# Side-chain replacements in a minibinder against MraZ

The target is the transcriptional regulator MraZ from an unclassified Fibrobacter.

Target sequence: MNERKRFIGQAKSAIDGKGRCAFPREFRRQLTAEDGTEFVLTLWADGRLRLFVPSEYESFMNELDQWSDRELAEQFRLGLRSSLVELDGQNRILLPKDKIQYAELTNSITFVEYRGKSLELWNTDKYEAKLASQTEEAKALFNKLCFNAGFAGGSNVQK

Starting binder sequence: GELEVKKEAKKLVKELKEMVKNGASKEEIKKQVKKLVKLLQKSENEIASFALIMSLFFFLFLFSSDDPDAPAALETVEDKLDKLLASN

Predicted structure:
């Protein structure tokens, strides 16, 4: 059982003029010795990036190797444009230029918990805009659920 | 043209959404994603088409893993394509 296979939380980090950002303390404290200090950074869906501890990247590649359509799997593998990034002496990673361009990064990046022992990395403004829209949707859903619960005795449950 | 590629992609994404809702097999879904990827590779807008292709691969990965978030990932693909069409 690998109960420590996931990161928890989110954290914002500044990108300096050379394209470096701190690997947030919030996530550094979740690393084990086996995870190490060298990671795999890939492109991901919708202009995001994904950062894997090495064992998680290997698991992901093993799952991709099981796809029956080998041409499609190869296109996906190559499209990830996987790069090794390592924590420096100040616990920072250097973001490759192609990753900065793809994710439209400027002066800030947000690390977000994701599947397995990996993180999504977002343009901070896009992440915050996504949260704002989801918060309004959650408020609306919560109010609708509270309203429907008040009328649940009428046996009318709205979708 | 580029607009025609995006409009056809929208049609194929809508079909993909319906296939997912109707319980299409993993093989059927993979074939539809492959059609979309090939269509988007014809686009001259390399950045936008690549981002959409990666989003489709993400959806397919989740779907192939029986992840319950696969439909939401597909909604994201559709939303992004809609925004690209509206900006033209």

All structures and binding effects here are computational predictions, not experimental measurements.

Variant 1. In which direction does affinity for the target move with V37F? Prediction: Sharply downward. Val37, on binder helix 2, only grazes target Gln75, and with phenylalanine there, no reliable bound arrangement emerges. The ring may need more room than this spot offers. The starting design remains the incumbent, the best so far.

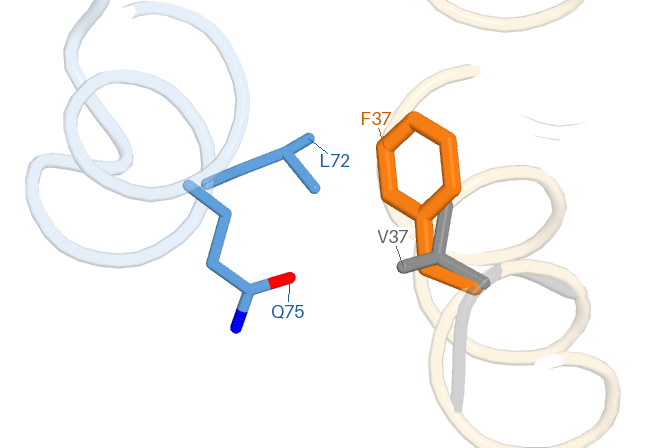
V37F overlaid on the earlier pose, with the old side chain gray, the new one orange, and target Leu72 and Gln75 blue. These views use one predicted model apiece and draw its polar contacts as dashes; some don't hold up in repeat predictions, and the text doesn't count them.

Variant 2. Weaker or stronger: the binder with F58E? Prediction: Stronger. Phe58, on binder helix 3, rests against target Trp44, Ala45 and Tyr114. Glutamate still touches the first two, hydrogen-bonds to Trp44 and Tyr114, and forms a salt bridge with target Arg48. These polar partners apparently outweigh the like charge of target Glu120 nearby. F58E is carried forward.

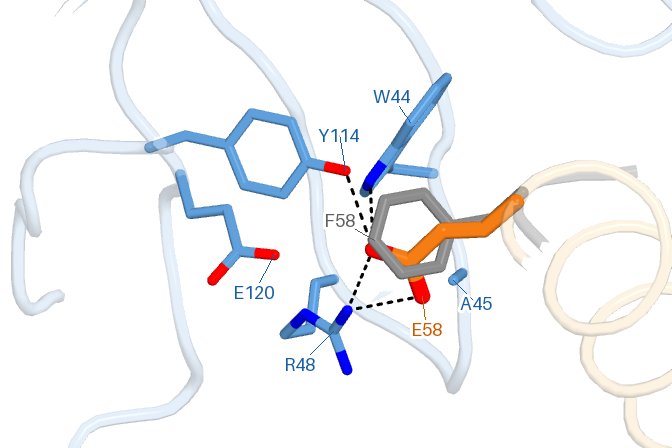
F58E with target Trp44, Ala45, Arg48, Tyr114 and Glu120.

Variant 3. If we make E58Y, do we lose affinity? Prediction: Yes, it falls steeply. The binder can no longer be placed with confidence. Tyrosine probably cannot reproduce the carboxylate's bonds to target Trp44, Tyr114 and Arg48, so glutamate outranks both aromatic residues tried here.

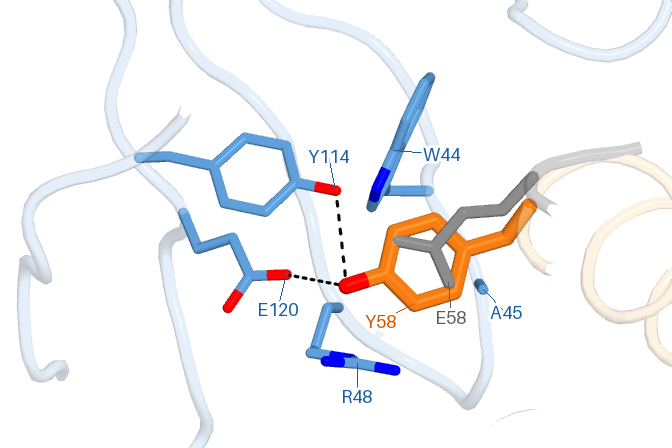
E58Y with target Trp44, Arg48 and Tyr114.

Variant 4. True or false: F61K weakens binding to the target. Prediction: True, and greatly. Phe61, on binder helix 3, nestles among target Phe60, Glu63, Trp67 and Phe76. Lysine yields no dependable complex, plausibly because a charge suits this largely aromatic pocket poorly.

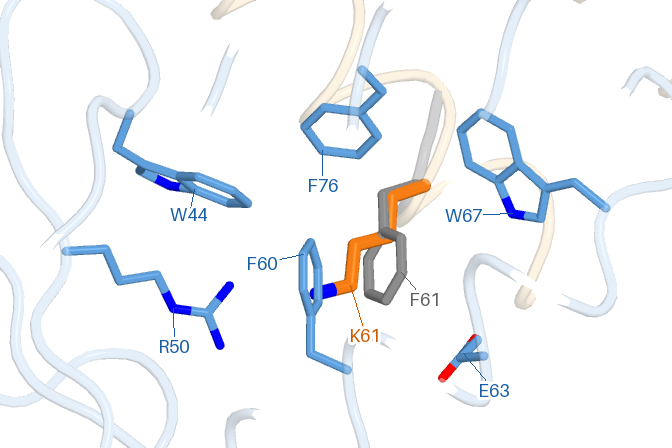
F61K overlaid on the earlier pose, with target Phe60, Glu63, Trp67 and Phe76.

Variant 5. Is binding better after F61A, or not? Prediction: Not better, but far worse. Alanine adds no charge, yet the binder's placement again becomes uncertain. Together with the lysine result, this suggests that the target's pocket needs a large ring to fill it.

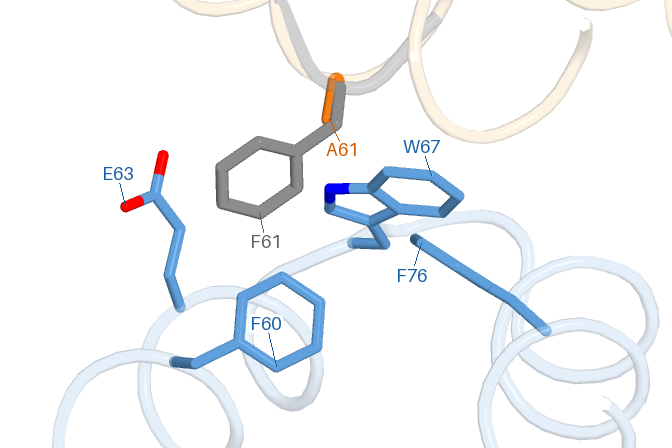
F61A overlaid on the earlier pose, with target Phe60, Trp67 and Phe76.

Variant 6. Is binding preserved, improved, or reduced following M54F? Prediction: Greatly reduced. Met54, on binder helix 3, lies against target Phe76, Gly79 and Leu80. Phenylalanine gives no convincing bound structure, perhaps because a rigid ring cannot follow a contour that flexible methionine fits.

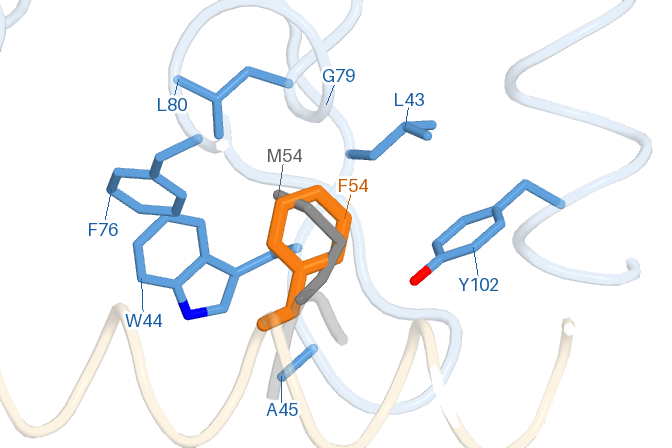
M54F with target Phe76, Gly79 and Leu80.

Variant 7. Which way does affinity move with M54I? Prediction: Far downward. Isoleucine is hydrophobic and close to methionine in size, but it too leaves the binding mode unresolved. Shape seems to matter beside target Gly79, where a slender, unbranched chain fares best.

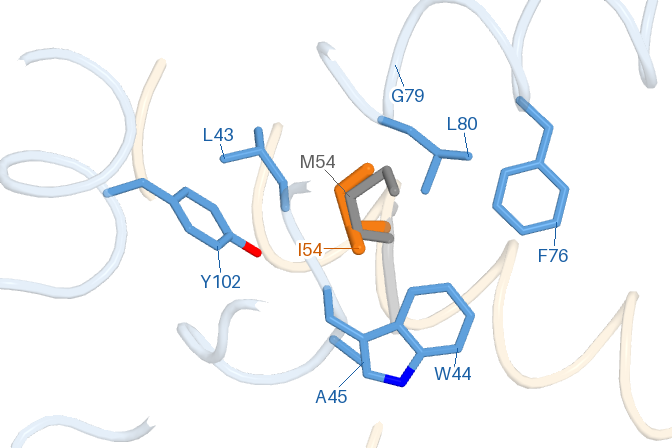
M54I with target Phe76, Gly79 and Leu80.

Variant 8. Weaker or stronger: the binder with K30N? Prediction: Much stronger. Lys30, on binder helix 2, hardly reaches target Ser68, whereas asparagine settles against target Asp69 and Leu72. Binder Lys34 also gains packing with target Glu71, and binder Ser64 with target Trp67. The shorter, neutral side chain may let the helices sit closer to the target. K30N joins F58E in the incumbent.

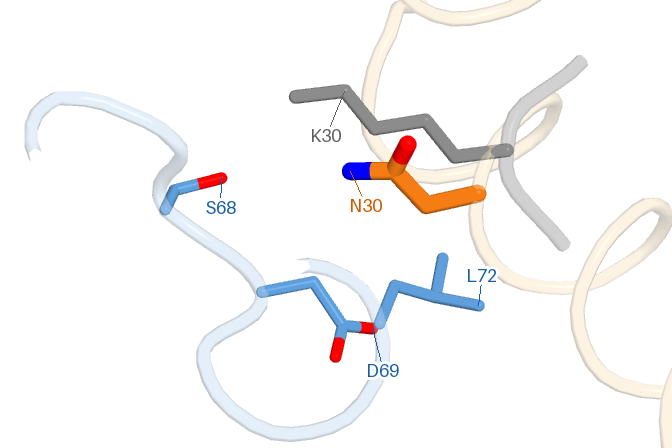
K30N with target Ser68, Asp69 and Leu72.

Variant 9. If we make I47T+S55V+L62Q, do we lose affinity? Prediction: Yes, a great deal. All three lie on binder helix 3. Thr47 loses isoleucine's contact with target Gln101, Val55 trades serine's hydrogen bond to the target Asp46 backbone for packing, and position 62 stays peripheral. Binder Asn30 and Ala51 lose contacts too. The missing hydrogen bond may matter, but the effects cannot be separated here.

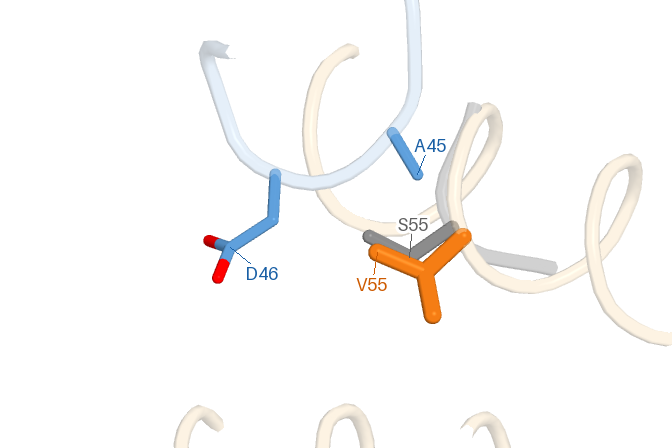
S55V with target Ala45 and Asp46.

Variant 10. True or false: F50S+M54F+K80H makes a weaker binder. Prediction: True, much weaker. In the incumbent, Phe50 on helix 3 covers target Leu43, Gly79 and Tyr102, while Lys80 on helix 4 pairs with target Asp46. The variant offers no trustworthy contacts to compare. M54F, damaging alone, could be enough to explain the result.

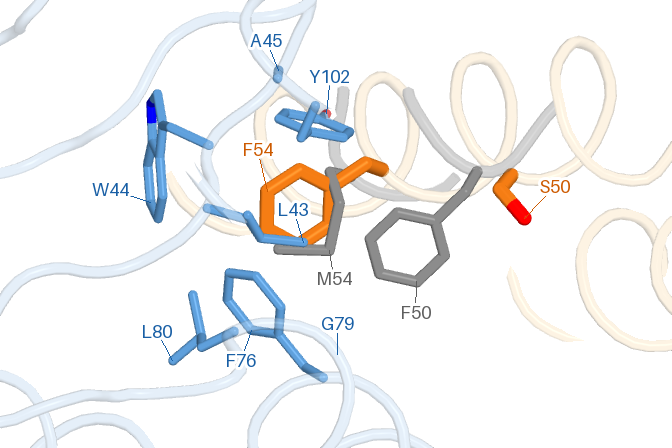
F50S+M54F with target Leu43, Phe76, Gly79 and Tyr102.

Variant 11. Is binding better after F61Y+L62E+D69S, or not? Prediction: No, it is worse. Binder Tyr61 stays in the pocket and hydrogen-bonds to target Glu63, but loses target Phe76. Binder Glu62 remains marginal, and Ser69 on helix 4 gives up aspartate's salt bridge to target Arg115. Binder Ala51 also loses its hold on target Asp46 and Tyr102. Any of these losses could contribute.

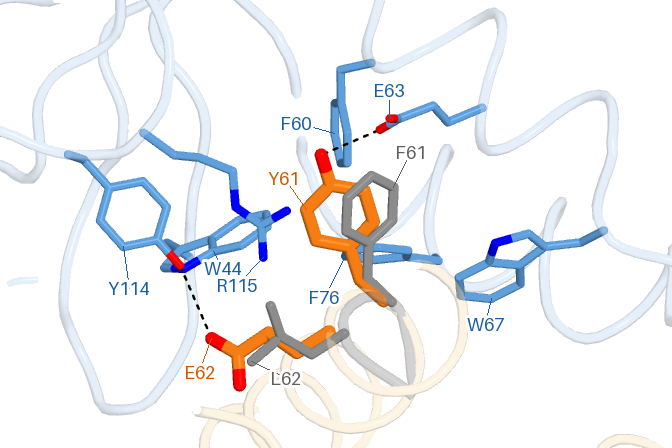
F61Y+L62E with target Glu63, Trp67, Phe76 and Arg115.

Variant 12. Is binding preserved, improved, or reduced following M54F+S55V+F57Y? Prediction: Severely reduced. Phe57, on binder helix 3, normally contacts target Trp67, Leu72, Gln75 and Phe76. No credible complex emerges, and because M54F is present, the added hydroxyl at position 57 cannot be judged separately.

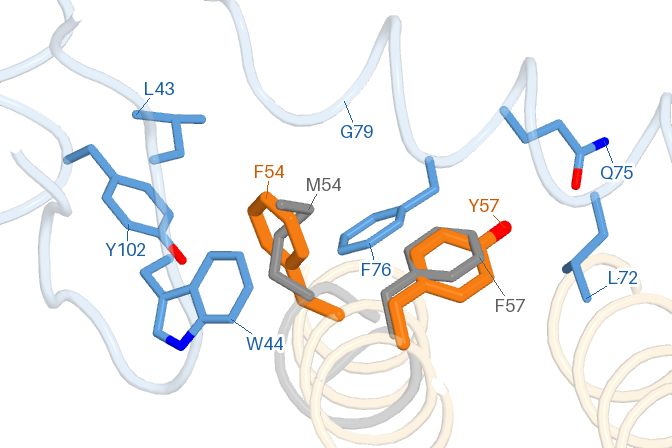
M54F+F57Y with target Leu72, Gln75, Phe76 and Gly79.

Variant 13. In which direction does affinity move with F50S+A51R+F63L? Prediction: It stays about where it was. On binder helix 3, Ser50 keeps target Tyr102 but loses Leu43 and Gly79. Binder Arg51 retains alanine's backbone hydrogen bond to target Asp46, adding one to the Tyr102 backbone and a salt bridge to target Glu104. Binder position 63 has no lasting contact either way. Gains may offset losses, and the incumbent stands.

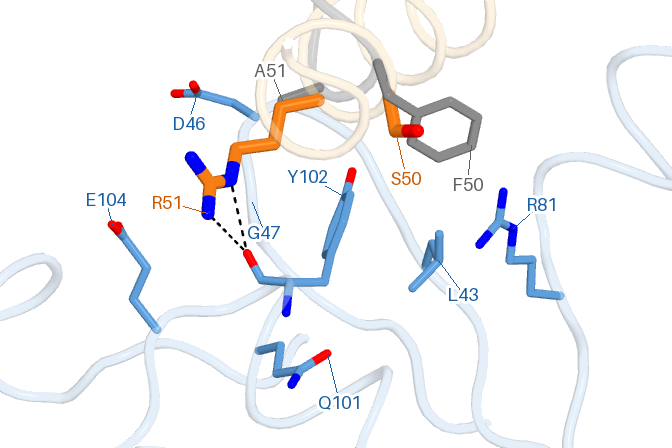
F50S+A51R with target Leu43, Asp46, Tyr102 and Glu104.

Variant 14. Weaker or stronger: the binder with K34F? Prediction: Far weaker. Lys34, on binder helix 2, forms salt bridges with target Asp69 and Glu71. Phenylalanine offers this acidic patch no charge, which probably explains why the variant has no well-defined placement.

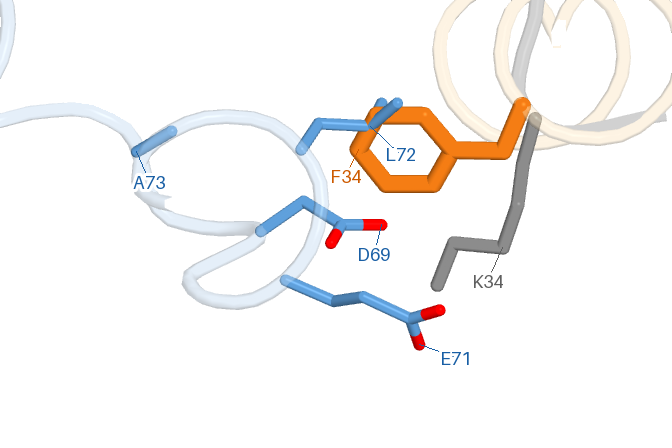
K34F overlaid on the earlier pose, with target Asp69, Glu71 and Leu72.

Variant 15. If we make S55Y+S64L+K80N, do we lose affinity? Prediction: Yes, it drops sharply. Binder Tyr55 still hydrogen-bonds to target Asp46, and binder Leu64 still touches target Trp67, but Asn80 loses lysine's contact with Asp46. Binder Ala51 loses its backbone hydrogen bond, and binder Asn30 trades its packing for a hydrogen bond to target Ser68. Added bulk may shift the binder, though no single replacement can be blamed.

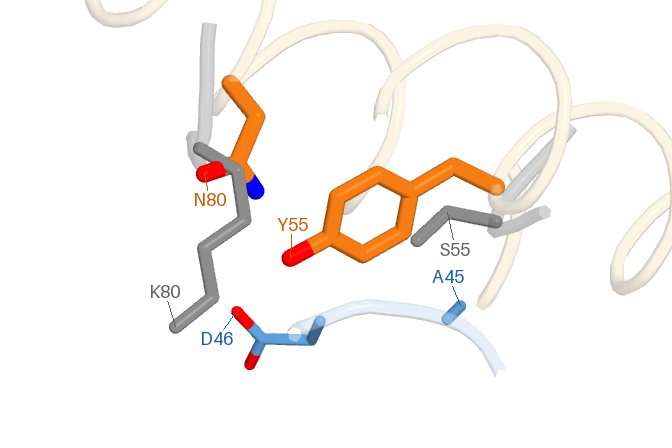
S55Y+K80N with target Ala45 and Asp46.

Variant 16. Is binding better after L39V+L60A+K80A, or not? Prediction: Better, yes. Position 39, on binder helix 2, stays clear of the target. Binder Ala60 on helix 3 keeps contact with target Trp67, and binder Ala80 touches target Asp46 without the former salt bridge. Binder Val33, Met54 and Phe61 gain contacts with target Leu72, Leu43 and Leu64, respectively, while binder Glu58 parts from target Arg48 and Glu120. Smaller side chains may allow a snugger fit. All three are carried forward and share the credit.

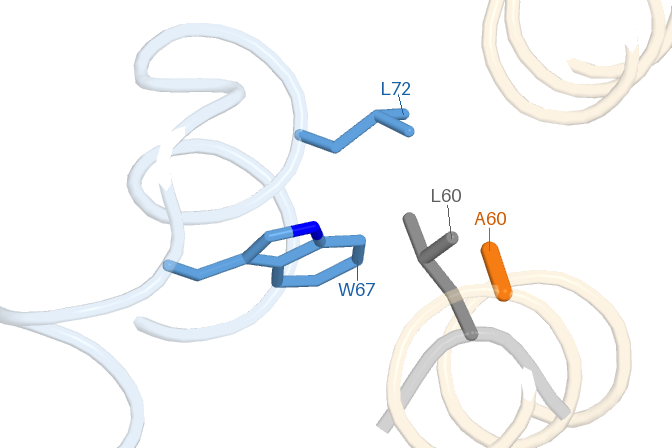
L60A with target Trp67 and Leu72.

Variant 17. Is binding preserved, improved, or reduced following E18K+K31E+F50T? Prediction: Roughly preserved. Position 18, on binder helix 1, remains out of contact. Glu31 on binder helix 2 brings a like charge near target Asp69, and binder Thr50 keeps only target Tyr102 among phenylalanine's partners. The contacts do not explain why this costs so little. The incumbent is retained.

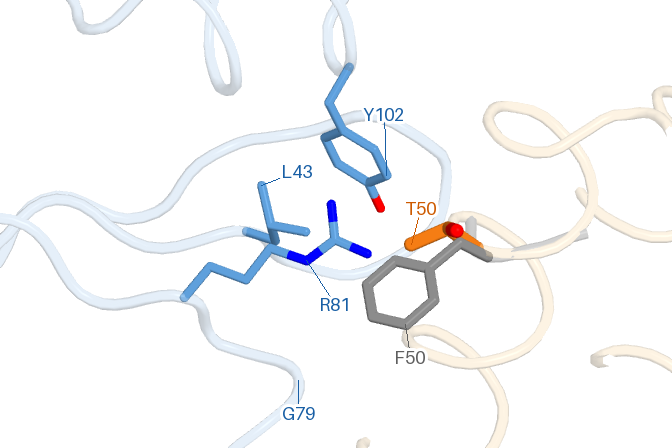
F50T with target Leu43, Gly79 and Tyr102.

Variant 18. True or false: L62Q weakens binding to the target. Prediction: False; binding barely shifts. Binder Leu62 only brushes target Arg115, and glutamine just skims target Tyr114 and Arg115. This edge position seems to contribute little, and the replacement is not kept.

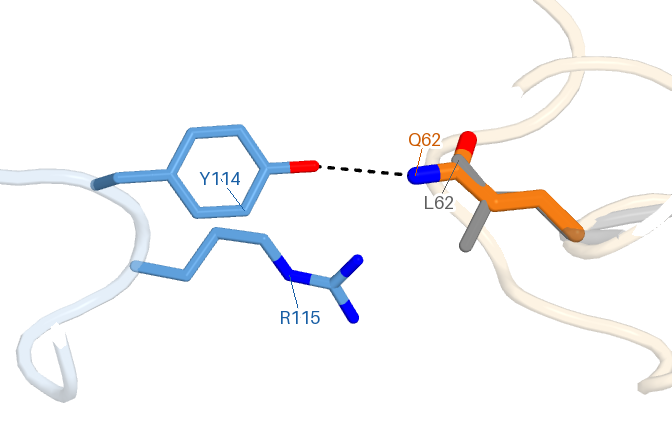
L62Q with target Tyr114 and Arg115.

The best design overall is variant 16, which carries K30N+L39V+F58E+L60A+K80A. It has a confidently modelled interface and is predicted to bind far better than the start.

Final binder sequence: GELEVKKEAKKLVKELKEMVKNGASKEEINKQVKKLVKVLQKSENEIASFALIMSLFEFAFLFSSDDPDAPAALETVEDALDKLLASN

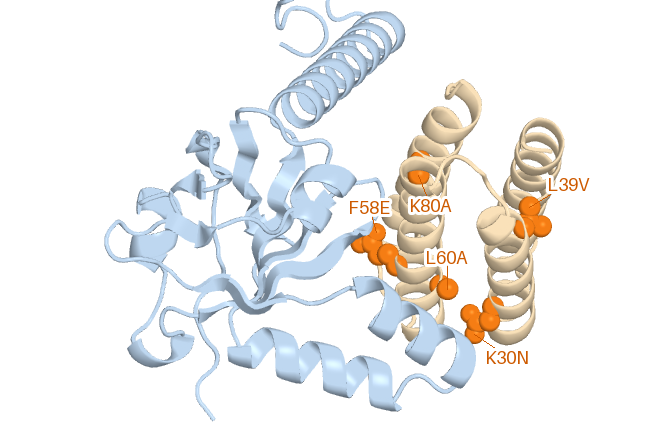
The final complex, with the target pale blue, the binder pale orange, and side chains that differ from the start as orange spheres.

Against MraZ, the predictions favor a binder whose helix 3 presents flexible Met54 and aromatic Phe61 to the hydrophobic surface around target Phe76, with Phe57 packing alongside. At binder position 58 they favor glutamate, which hydrogen-bonds to target Trp44 and Tyr114. On binder helix 2, they favor a short, neutral Asn30 and a positive Lys34 facing target Asp69 and Glu71.

Less certainly, because the evidence comes from combined replacements, they favor binder Ser55 against the target Asp46 backbone, binder Asp69 opposite target Arg115, and alanines at binder positions 60 and 80. Binder position 62 accepts glutamine, and position 50 accepts small polar residues in some combinations. The changes they disfavor in the binder are a bulky ring at 37, a ring or branch at 54, an aromatic residue at 34 or 58, and a small or charged residue at 61.